# Side-chain substitutions in a nanobody against disks large-associated protein 4-like

The target was disks large-associated protein 4-like from *Macrobrachium*.

Target sequence: METRTKEIEQEKDGSLFLRIVEKEVTELRELINTAESDLGTFGDQVSEEVQGKVLAAIGKARLLSSQKIEQFRGLCQQNIDGPKGDEPAIIAADLAGFWDMVSIQVDNVRQLFKEVGDLKNKG

Starting nanobody, numbered sequentially along the chain: QVQLQESGGGLVQAGGSLRLSCTVSGRIFEDSDWGWFRQAAGKGREFVAAMSWDDGEPYHTDSVKGRFTISKDSAKNTMYLQMNSLKPEDTAVYYCAHLAGPSDRNKNKAYLNWGQGTQVTVSS

Co-folded model of the target and the binder:
Amino acid sequence: METRTKEIEQEKDGSLFLRIVEKEVTELRELINTAESDLGTFGDQVSEEVQGKVLAAIGKARLLSSQKIEQFRGLCQQNIDGPKGDEPAIIAADLAGFWDMVSIQVDNVRQLFKEVGDLKNKG
Amino acid sequence: QVQLQESGGGLVQAGGSLRLSCTVSGRIFEDSDWGWFRQAAGKGREFVAAMSWDDGEPYHTDSVKGRFTISKDSAKNTMYLQMNSLKPEDTAVYYCAHLAGPSDRNKNKAYLNWGQGTQVTVSS
């Protein structure tokens, strides 16, 4: 449960982070789909430089989704499942730290899509 | 198994510099991120800087951009955090962290390892 203020900081567990991840993946997919559609519509009408930047942004977003975010999902599931045998426990603080790292990379990718969107509007 | 050992913390005046080291015993997998986190008194642990596994590019939180530099020496299994232009708000326990993803898709495991931490105190 979340309040209207930040006075109560709740520790997020693997289940909550999985929901956060699904929202982020959905938003990245929407950015990819928009960029791919724009490339199909205007691809031959923009410079090779702009086309290359659009493709690079798409590629980076896909790699982030398929690699780092999948690694994070694995950590979330380990938190939910609990430790097995000699494996160290994955606690909520571990998830928060790793998500902080991943979210910076998500923001960097969003910046790339914003930049290519600006180029389309100007060019 | 992977064990992490931080060193290089201490007391320094504002504007000063420190270099932190993180030595790993064991093998760092190619699909692992390796980085630094910090925890100030009474606060949660926050990300500082890491090297991306896919392209080796450093990335860092906004508050340390231009001041902190992360690097690694793979031959020594050591990662460094060079901290310049230190400010009192950089005071924290600094932790090295290593996330090992599965080296084989069939294993479906991810591991997160923390060091013991090293105290950095920046006085005004």
């Amino acid at each position: 449960m979340e309040t209207r203020t930040k006075e109560i900081e709740q520790e997020k567990d693997g289940s909550l982070f999985l929901r956060i991840v699904e929202k982020e993946v959905t938003e990245l997919r929407e950015l990819i789909n928009t960029a791919e559609s724009d490339l199909g519509t205007f691809g031959d009408q923009v410079s090779e430089e702009v086309q290359g930047k659009v493709l690079a942004a798409i590629g980076k977003a896909r790699l982030l989704s398929s690699q780092k975010i999948e690694q994070f999902r694995g950590l979330c599931q380990q938190n939910i499942d609990g430790p097995k045998g000699d494996e160290p426990a994955i606690i909520a603080a571990d998830l928060a730290g790793f998500w902080d790292m991943v979210s910076i990379q998500v923001d960097n990718v969003r910046q790339l899509f914003k930049e290519v969107g600006d180029l389309k509007n100007k060019g | 198994q992977v064990q992490l050992q931080e060193s290089g913390g201490g007391l320094v005046q504002a504007g000063g510099s420190l270099r932190l080291s993180c030595t790993v015993s064991g093998r760092i997998f190619e699909d692992s991120d390796w980085g630094w986190f910090r925890q100030a008194a009474g606060k949660g642990r926050e990300f500082v800087a890491a090297m991306s596994w896919d392209d080796g590019e450093p990335y860092h939180t906004d508050s340390v951009k231009g001041r902190f530099t992360i690097s690694k020496d793979s031959a020594k299994n050591t990662m460094y955090l060079q901290m310049n232009s230190l400010k009192p708000e950089d005071t924290a326990v600094y932790y090295c962290a290593h996330l090992a993803g599965p080296s084989d898709r069939n294993k479906n495991k991810a591991y997160l390892n923390w060091g013991q931490g090293t105290q950095v105190t920046v006085s005004s």

All structures and effects on binding described here are estimates from a structure prediction model, and none was measured.

## The CDR loops on the target's helical face

The first trial combined Asp31Val in CDR1, Asp54Glu in CDR2 and Lys109Val in CDR3, and ranked worse than its parent, the starting design. In the parent, the backbone of Asp31 hydrogen-bonded to target Gln71, Asp54 lay against target Leu63, and Lys109 formed a salt bridge with target Glu87. The model could not place the variant reliably. Removing the lysine's charge may have contributed, but the substitutions could not be judged separately.

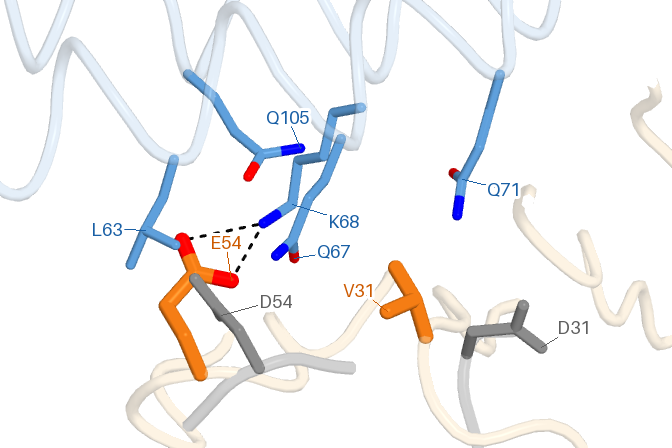
Asp54Glu and Asp31Val, with old side chains in gray, new ones in orange, and target Leu63, Gln67, Lys68 and Gln71 in blue. Each close-up shows one of several predicted models, with close polar atoms joined by dashes; a bond that most other predictions lack is treated as absent in the text.

Asp54Gly, tried alone, reduced predicted binding. Glycine has no side chain to rest on target Leu63 as the aspartate had, and no dependable binding mode emerged. The added flexibility may also have loosened CDR2.

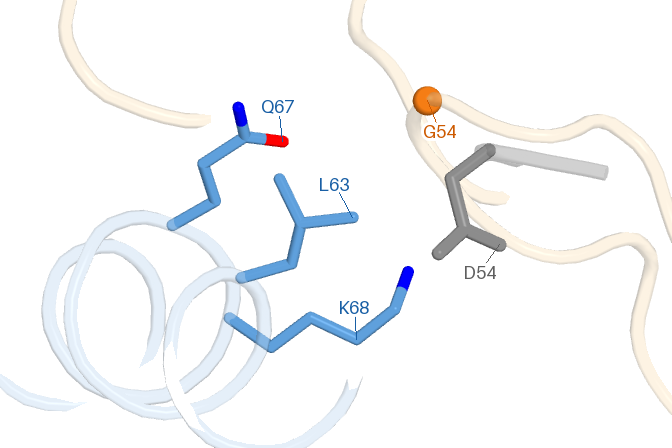
Asp54Gly beside target Leu63, Gln67 and Lys68.

Further along CDR2, Tyr59Asn made the nanobody less likely to bind, by the model. The tyrosine had packed against target Met101 and Gln105 and hydrogen-bonded to the latter, whereas the variant's position was uncertain. Asparagine can form hydrogen bonds too, but it probably lacked the reach and broad surface of the ring.

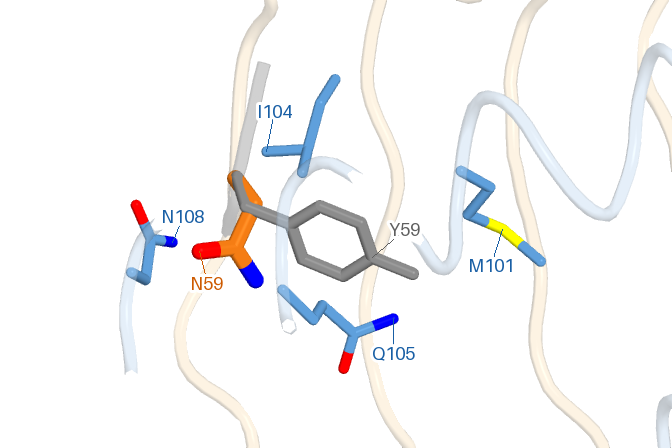
Tyr59Asn laid onto the parent's pose, with target Met101, Ile104, Gln105 and Asn108.

With Asp55Glu in CDR2 and Leu99Ile and Ala110Gly in CDR3, the design ranked far worse. Asp55 had paired with target Lys60, and Leu99 had rested on target Leu75 and Phe98. Ala110 had touched the same leucine while its backbone hydrogen-bonded to target Gln78. Although each change looks conservative, together they left no convincing complex. A longer acid, a shifted branch point and a missing methyl group could each have disturbed a close fit.

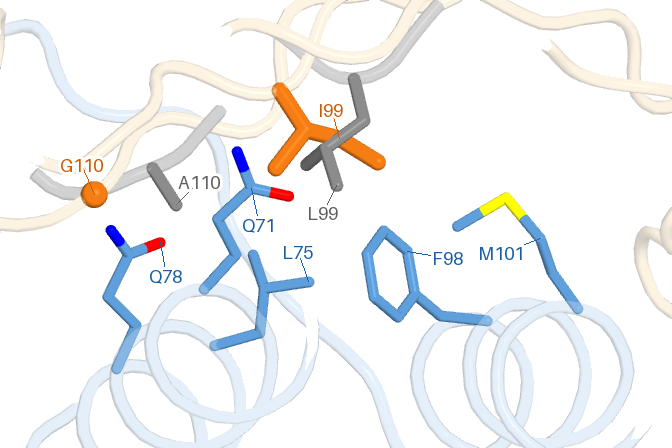
Leu99Ile and Ala110Gly near target Leu75, Gln78 and Phe98.

## Around target Lys68 and Gln105

The CDR1 substitution Asp33Glu was predicted to be very harmful. Asp33 had formed a salt bridge with target Lys68 and contacted target Met101, but the glutamate variant could not be docked with confidence. Since the charge was unchanged, the likely difficulty was geometric: an extra methylene may have pushed the carboxylate out of position or crowded the site.

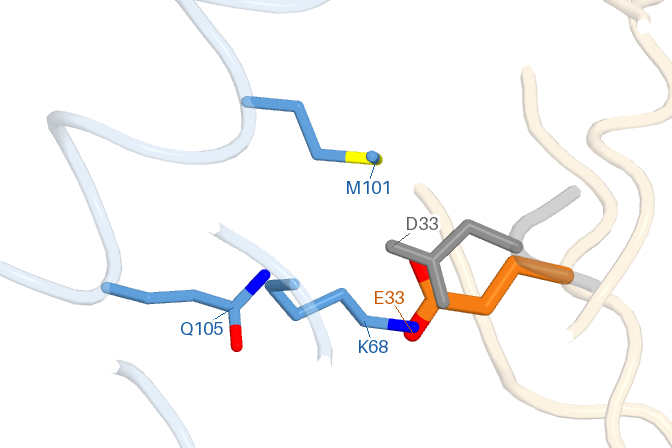
Asp33Glu with target Lys68, Met101 and Gln105.

Ser52Arg, in CDR2, ranked worse than the parent. The serine had only grazed target Gln105, and the arginine's contacts could not be established. A long cationic side chain was plausibly a poor match for a position near target Lys68, through its bulk, its charge or both.

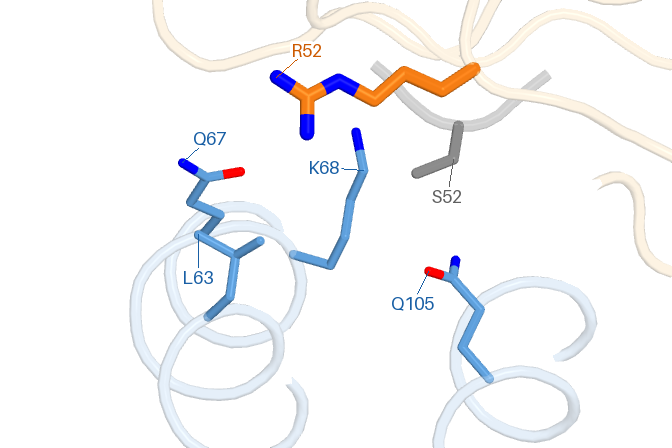
Ser52Arg among target Leu63, Gln67, Lys68 and Gln105.

At the next position, Trp53Gln reduced predicted binding. The indole had lain against target Gln67 and Lys68, and without it the model found no settled arrangement. These polar target residues have aliphatic stems, which a large ring presumably covers better than a flexible amide does.

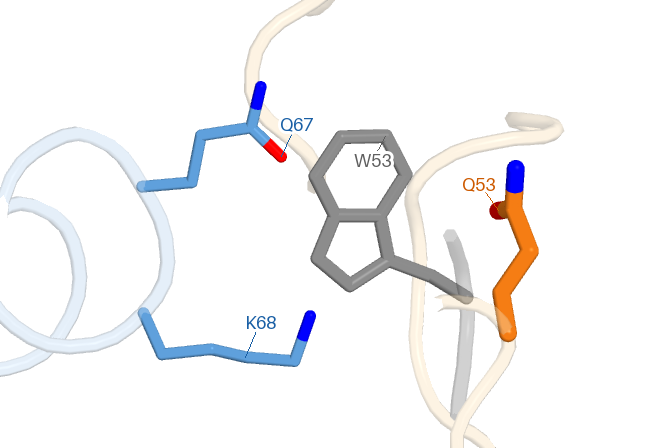
Trp53Gln next to target Gln67 and Lys68.

Tyr59Trp left predicted binding essentially unchanged. Tryptophan kept the packing on target Met101 and Gln105, reached target Ile104, and traded the hydrogen bond to Gln105 for one to the backbone of Met101. Binder Ala50 also came to rest on that methionine. However, binder Trp53 lost contact with target Gln67, and binder Asp55 lost its salt bridge to target Lys60, so gains and losses may have cancelled. Set beside Tyr59Asn, the result suggested that an aromatic surface mattered more than a particular hydrogen bond. The parent was retained.

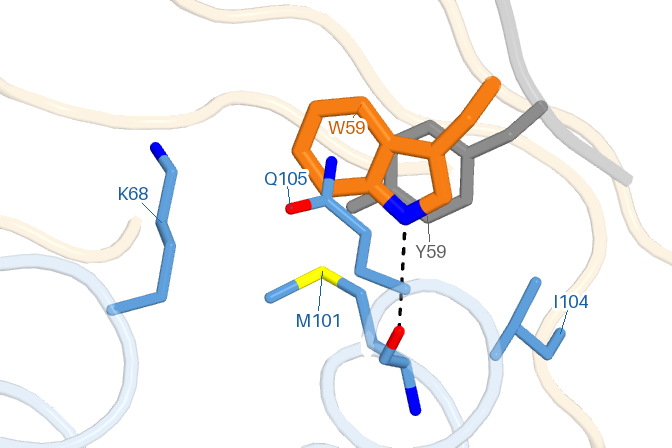
Tyr59Trp with target Met101, Ile104 and Gln105.

## CDR3 and the acidic residues of the other loops

Leu99Met, Ala110Val and Tyr111Arg, all in CDR3, were together predicted to be harmless, though no improvement. Met99 kept the leucine's contact with target Phe98 but not with target Leu75. Val110 preserved the alanine's interactions with target Leu75 and Gln78 and added packing on target Gln71. Tyr111 had only brushed the target, and arginine made no lasting contact. The patch seemed to tolerate some redistribution of nonpolar bulk, but the substitutions were not carried forward.

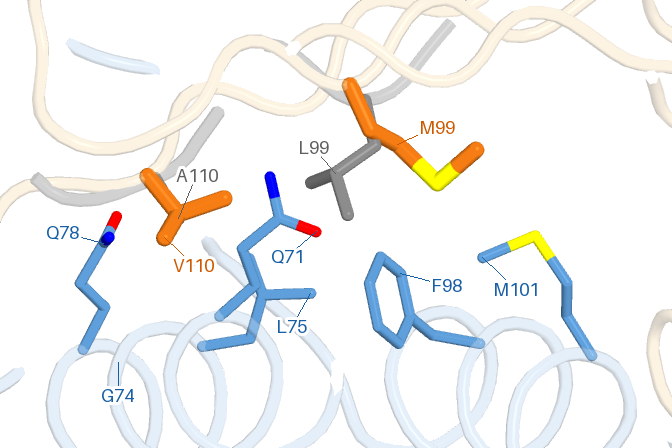
Ala110Val and Leu99Met facing target Gln71, Leu75, Gln78 and Phe98.

Ala110Lys alone made binding less likely, by the model. Where alanine had sat against target Leu75 with its backbone bonded to target Gln78, lysine gave no trustworthy placement. Given that valine had been accommodated, a long charged side chain probably fitted poorly so close to the target's leucine.

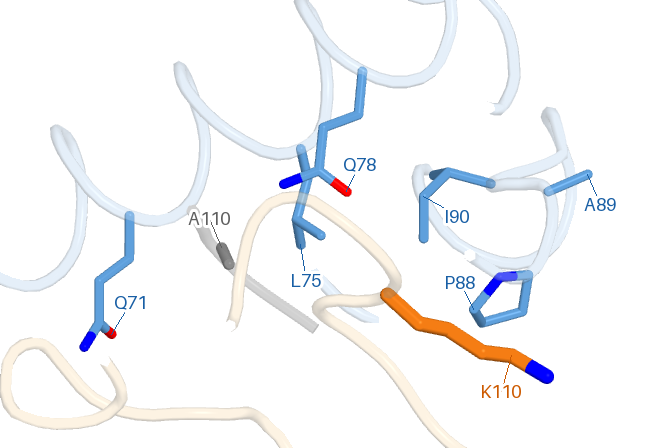
Ala110Lys laid onto the parent's pose, near target Gln71, Leu75, Gln78 and Ile90.

A trial of Asp31Asn, Asp54Glu and Asp55Ser, spanning CDR1 and CDR2, ranked worse. The aspartates had contacted target Gln71, Leu63 and Lys60, respectively, and the new complex was too uncertain to interpret. Serine cannot keep the salt bridge to target Lys60, and less negative charge may have suited this lysine-bearing surface poorly, although no substitution was isolated.

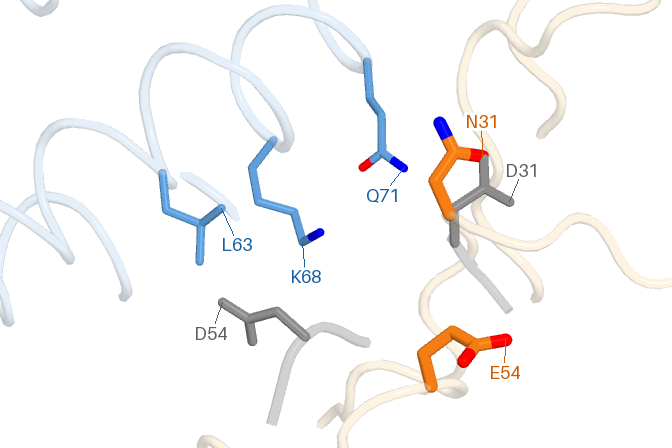
Asp31Asn and Asp54Glu with target Leu63, Lys68 and Gln71.

When Gly101Thr, Asn108Lys and Ala110Thr were introduced into CDR3, the modelled interface improved. Thr110 retained the packing on target Leu75 and the backbone bond to target Gln78, and added a hydrogen bond to the backbone of target Gln71. Binder Leu99 also gained contact with that glutamine. Binder Thr101, like the glycine, only skimmed it, and binder residue 108 had no steady partner before or after. Threonine's pairing of a methyl and a hydroxyl group offered the most visible explanation, but the other substitutions may have helped by shaping the loop. This variant became the parent.

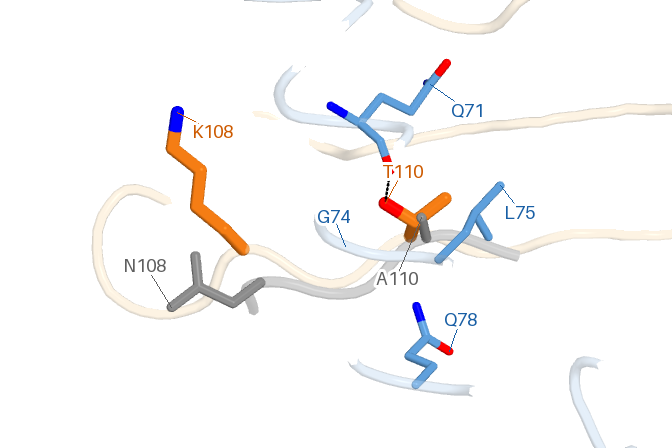
Ala110Thr and Asn108Lys, shown with target Gln71, Gly74, Leu75 and Gln78.

## CDR2, CDR3 and the surface around target Phe98 and Met101

The CDR2 combination Ala50Ser, Ser52Lys and Trp53Phe caused the modelled interface to deteriorate. Ser50 packed against target Met101, which alanine had scarcely reached. Lys52, however, lost the hydrogen bond that serine made to target Lys68 in this parent, and Phe53 kept neither the tryptophan's packing on target Gln67 and Lys68 nor its hydrogen bond to Gln67. Binder Tyr59 also lost its contact with target Met101 and its hydrogen bond to target Gln105. Charge repulsion and a smaller ring lacking the indole NH may both have drawn the loop away.

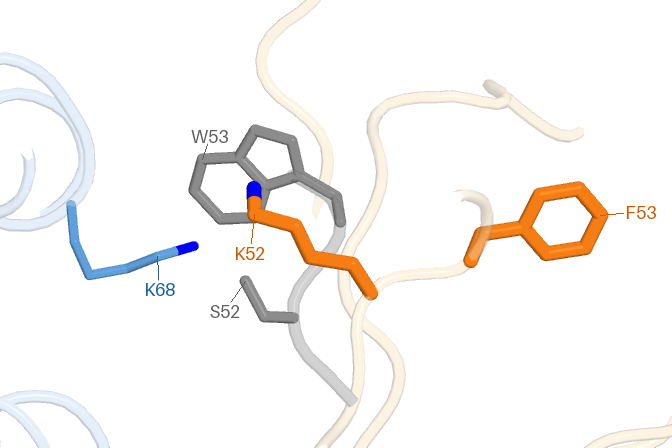
Trp53Phe and Ser52Lys near target Lys68, with the parent laid onto the new pose.

Tyr59Leu, Leu99Asn and Lys109Asn together sharply reduced predicted binding. They removed the ring that lay on target Met101 and Gln105, put an amide where leucine had met target Gln71, Leu75 and Phe98, and abolished the charge paired with target Glu87. No reliable complex was obtained. Burying a polar group against nonpolar residues is generally costly, but any of these changes could have contributed.

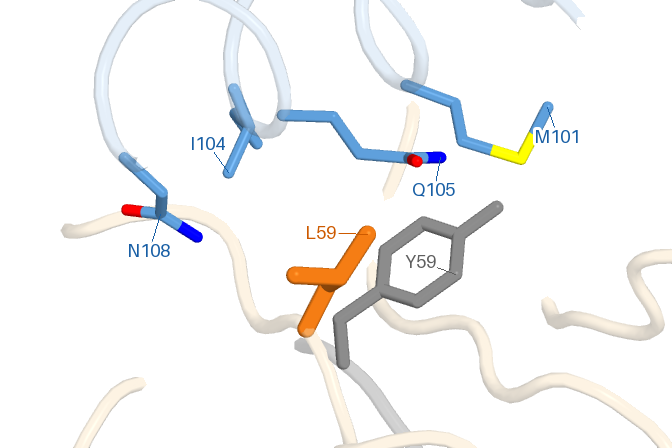
Tyr59Leu opposite target Met101, Ile104, Gln105 and Asn108.

Leu112Pro, near the end of CDR3, ranked better and was carried forward. Leucine had contacted target Ile90, Asp94 and Phe98, whereas proline touched only Phe98, and binder Leu99 and Thr110 both lost their packing on target Leu75. The contacts therefore did not explain the gain. Proline's restricted backbone may have favored a suitable loop conformation.

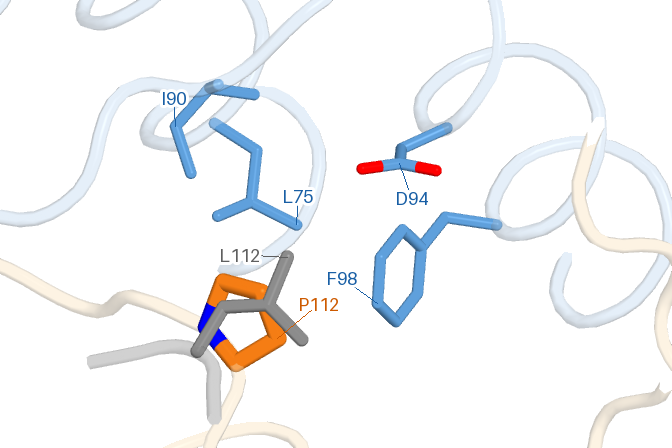
Leu112Pro with target Leu75, Ile90, Asp94 and Phe98.

Asp33Ser, Ser52Tyr and Asp55Arg made the design far less likely to bind, by the model. In the parent, target Lys68 had a salt bridge from Asp33 and a hydrogen bond from Ser52, while target Lys60 paired with Asp55. The variant had no well-defined position on the target. Removing one acid, reversing the charge of another and adding a bulky ring probably dismantled the polar network around these lysines.

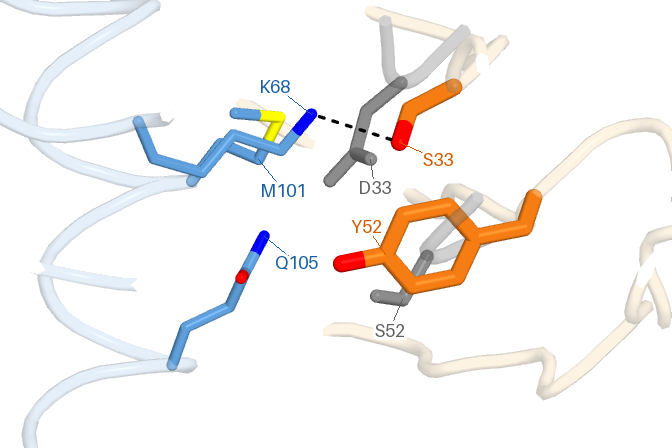
Ser52Tyr and Asp33Ser beside target Lys68, Met101 and Gln105.

Ala50Val, at the start of CDR2, was predicted to be helpful. Valine packed against target Met101, where alanine had made only glancing contact, and its extra methyl groups plausibly filled space beside the methionine. Elsewhere, binder Asp33 gained a hydrogen bond to target Gln105, binder Ser52 gained one to target Lys60, and framework Phe47 met target Gly97. Binder Tyr59 gave up its packing on Met101 and its hydrogen bond to Gln105 of the target, again suggesting that this bond was dispensable. The valine was kept in the parent.

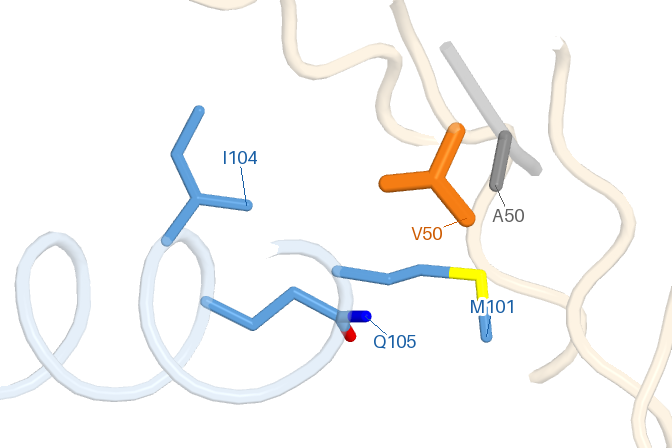
Ala50Val near target Met101, Ile104 and Gln105.

Lys108Leu, in CDR3, ranked worse. Neither side chain made persistent contact with the target, so the effect was presumably indirect. Binder Trp53 gained packing on target Gln67, but framework Arg45 lost a salt bridge to target Asp94, and binder Phe47 and Pro112 lost contact with target Gly97 and Ile90, respectively. A position that does not engage the target may be better served by a polar residue.

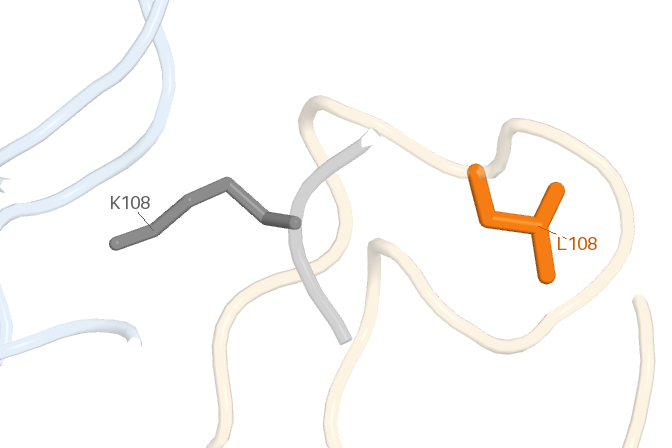
Lys108Leu, with the parent laid onto the new pose.

## The interface as a whole

The best design carried Ala50Val, Gly101Thr, Asn108Lys, Ala110Thr and Leu112Pro. It ranked far better than the starting nanobody, and its interface was predicted with confidence.

Final sequence: QVQLQESGGGLVQAGGSLRLSCTVSGRIFEDSDWGWFRQAAGKGREFVAVMSWDDGEPYHTDSVKGRFTISKDSAKNTMYLQMNSLKPEDTAVYYCAHLATPSDRNKKKTYPNWGQGTQVTVSS

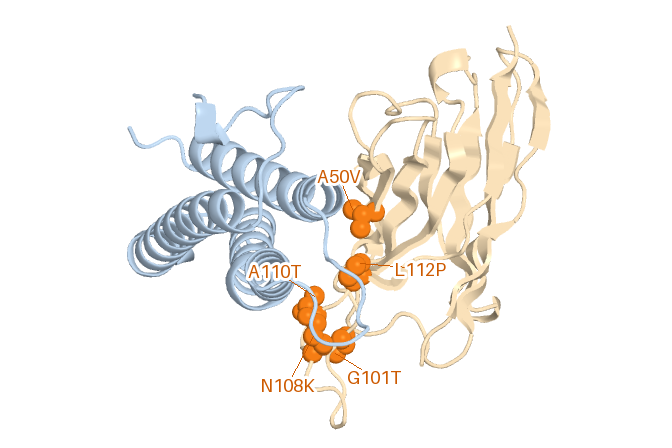
The whole final complex, with the target in pale blue, the binder in pale orange and side chains that differ from the start as orange spheres.

Opposite target Lys60 and Lys68, the predictions favored short acidic and polar side chains. Binder Asp33, Asp54 and Asp55 supplied salt bridges and Ser52 hydrogen bonds, while the large ring of Trp53 covered target Leu63 and Lys68. Even glutamate was disfavored at binder position 33, and every variant with a bulky residue at 52 ranked worse, although only arginine was tested alone.

Across target Phe98, Met101 and Ile104, the favored surface was hydrophobic: valine at binder position 50, tyrosine or tryptophan at 59, and the framework residues Phe37, Phe47 and Trp114. These framework residues were never varied, nor was binder Arg45, which paired with target Asp94. Around target Leu75, the predictions favored a nonpolar residue such as leucine at binder position 99, proline at 112, and a compact residue such as threonine at 110, with its backbone bonded to target Gln78.

The predictions argued against stripping acids from the loops facing the target's lysines, replacing the binder's rings at 53 or 59 with amides, and placing glycine at 54, leucine at 108 or lysine at 110.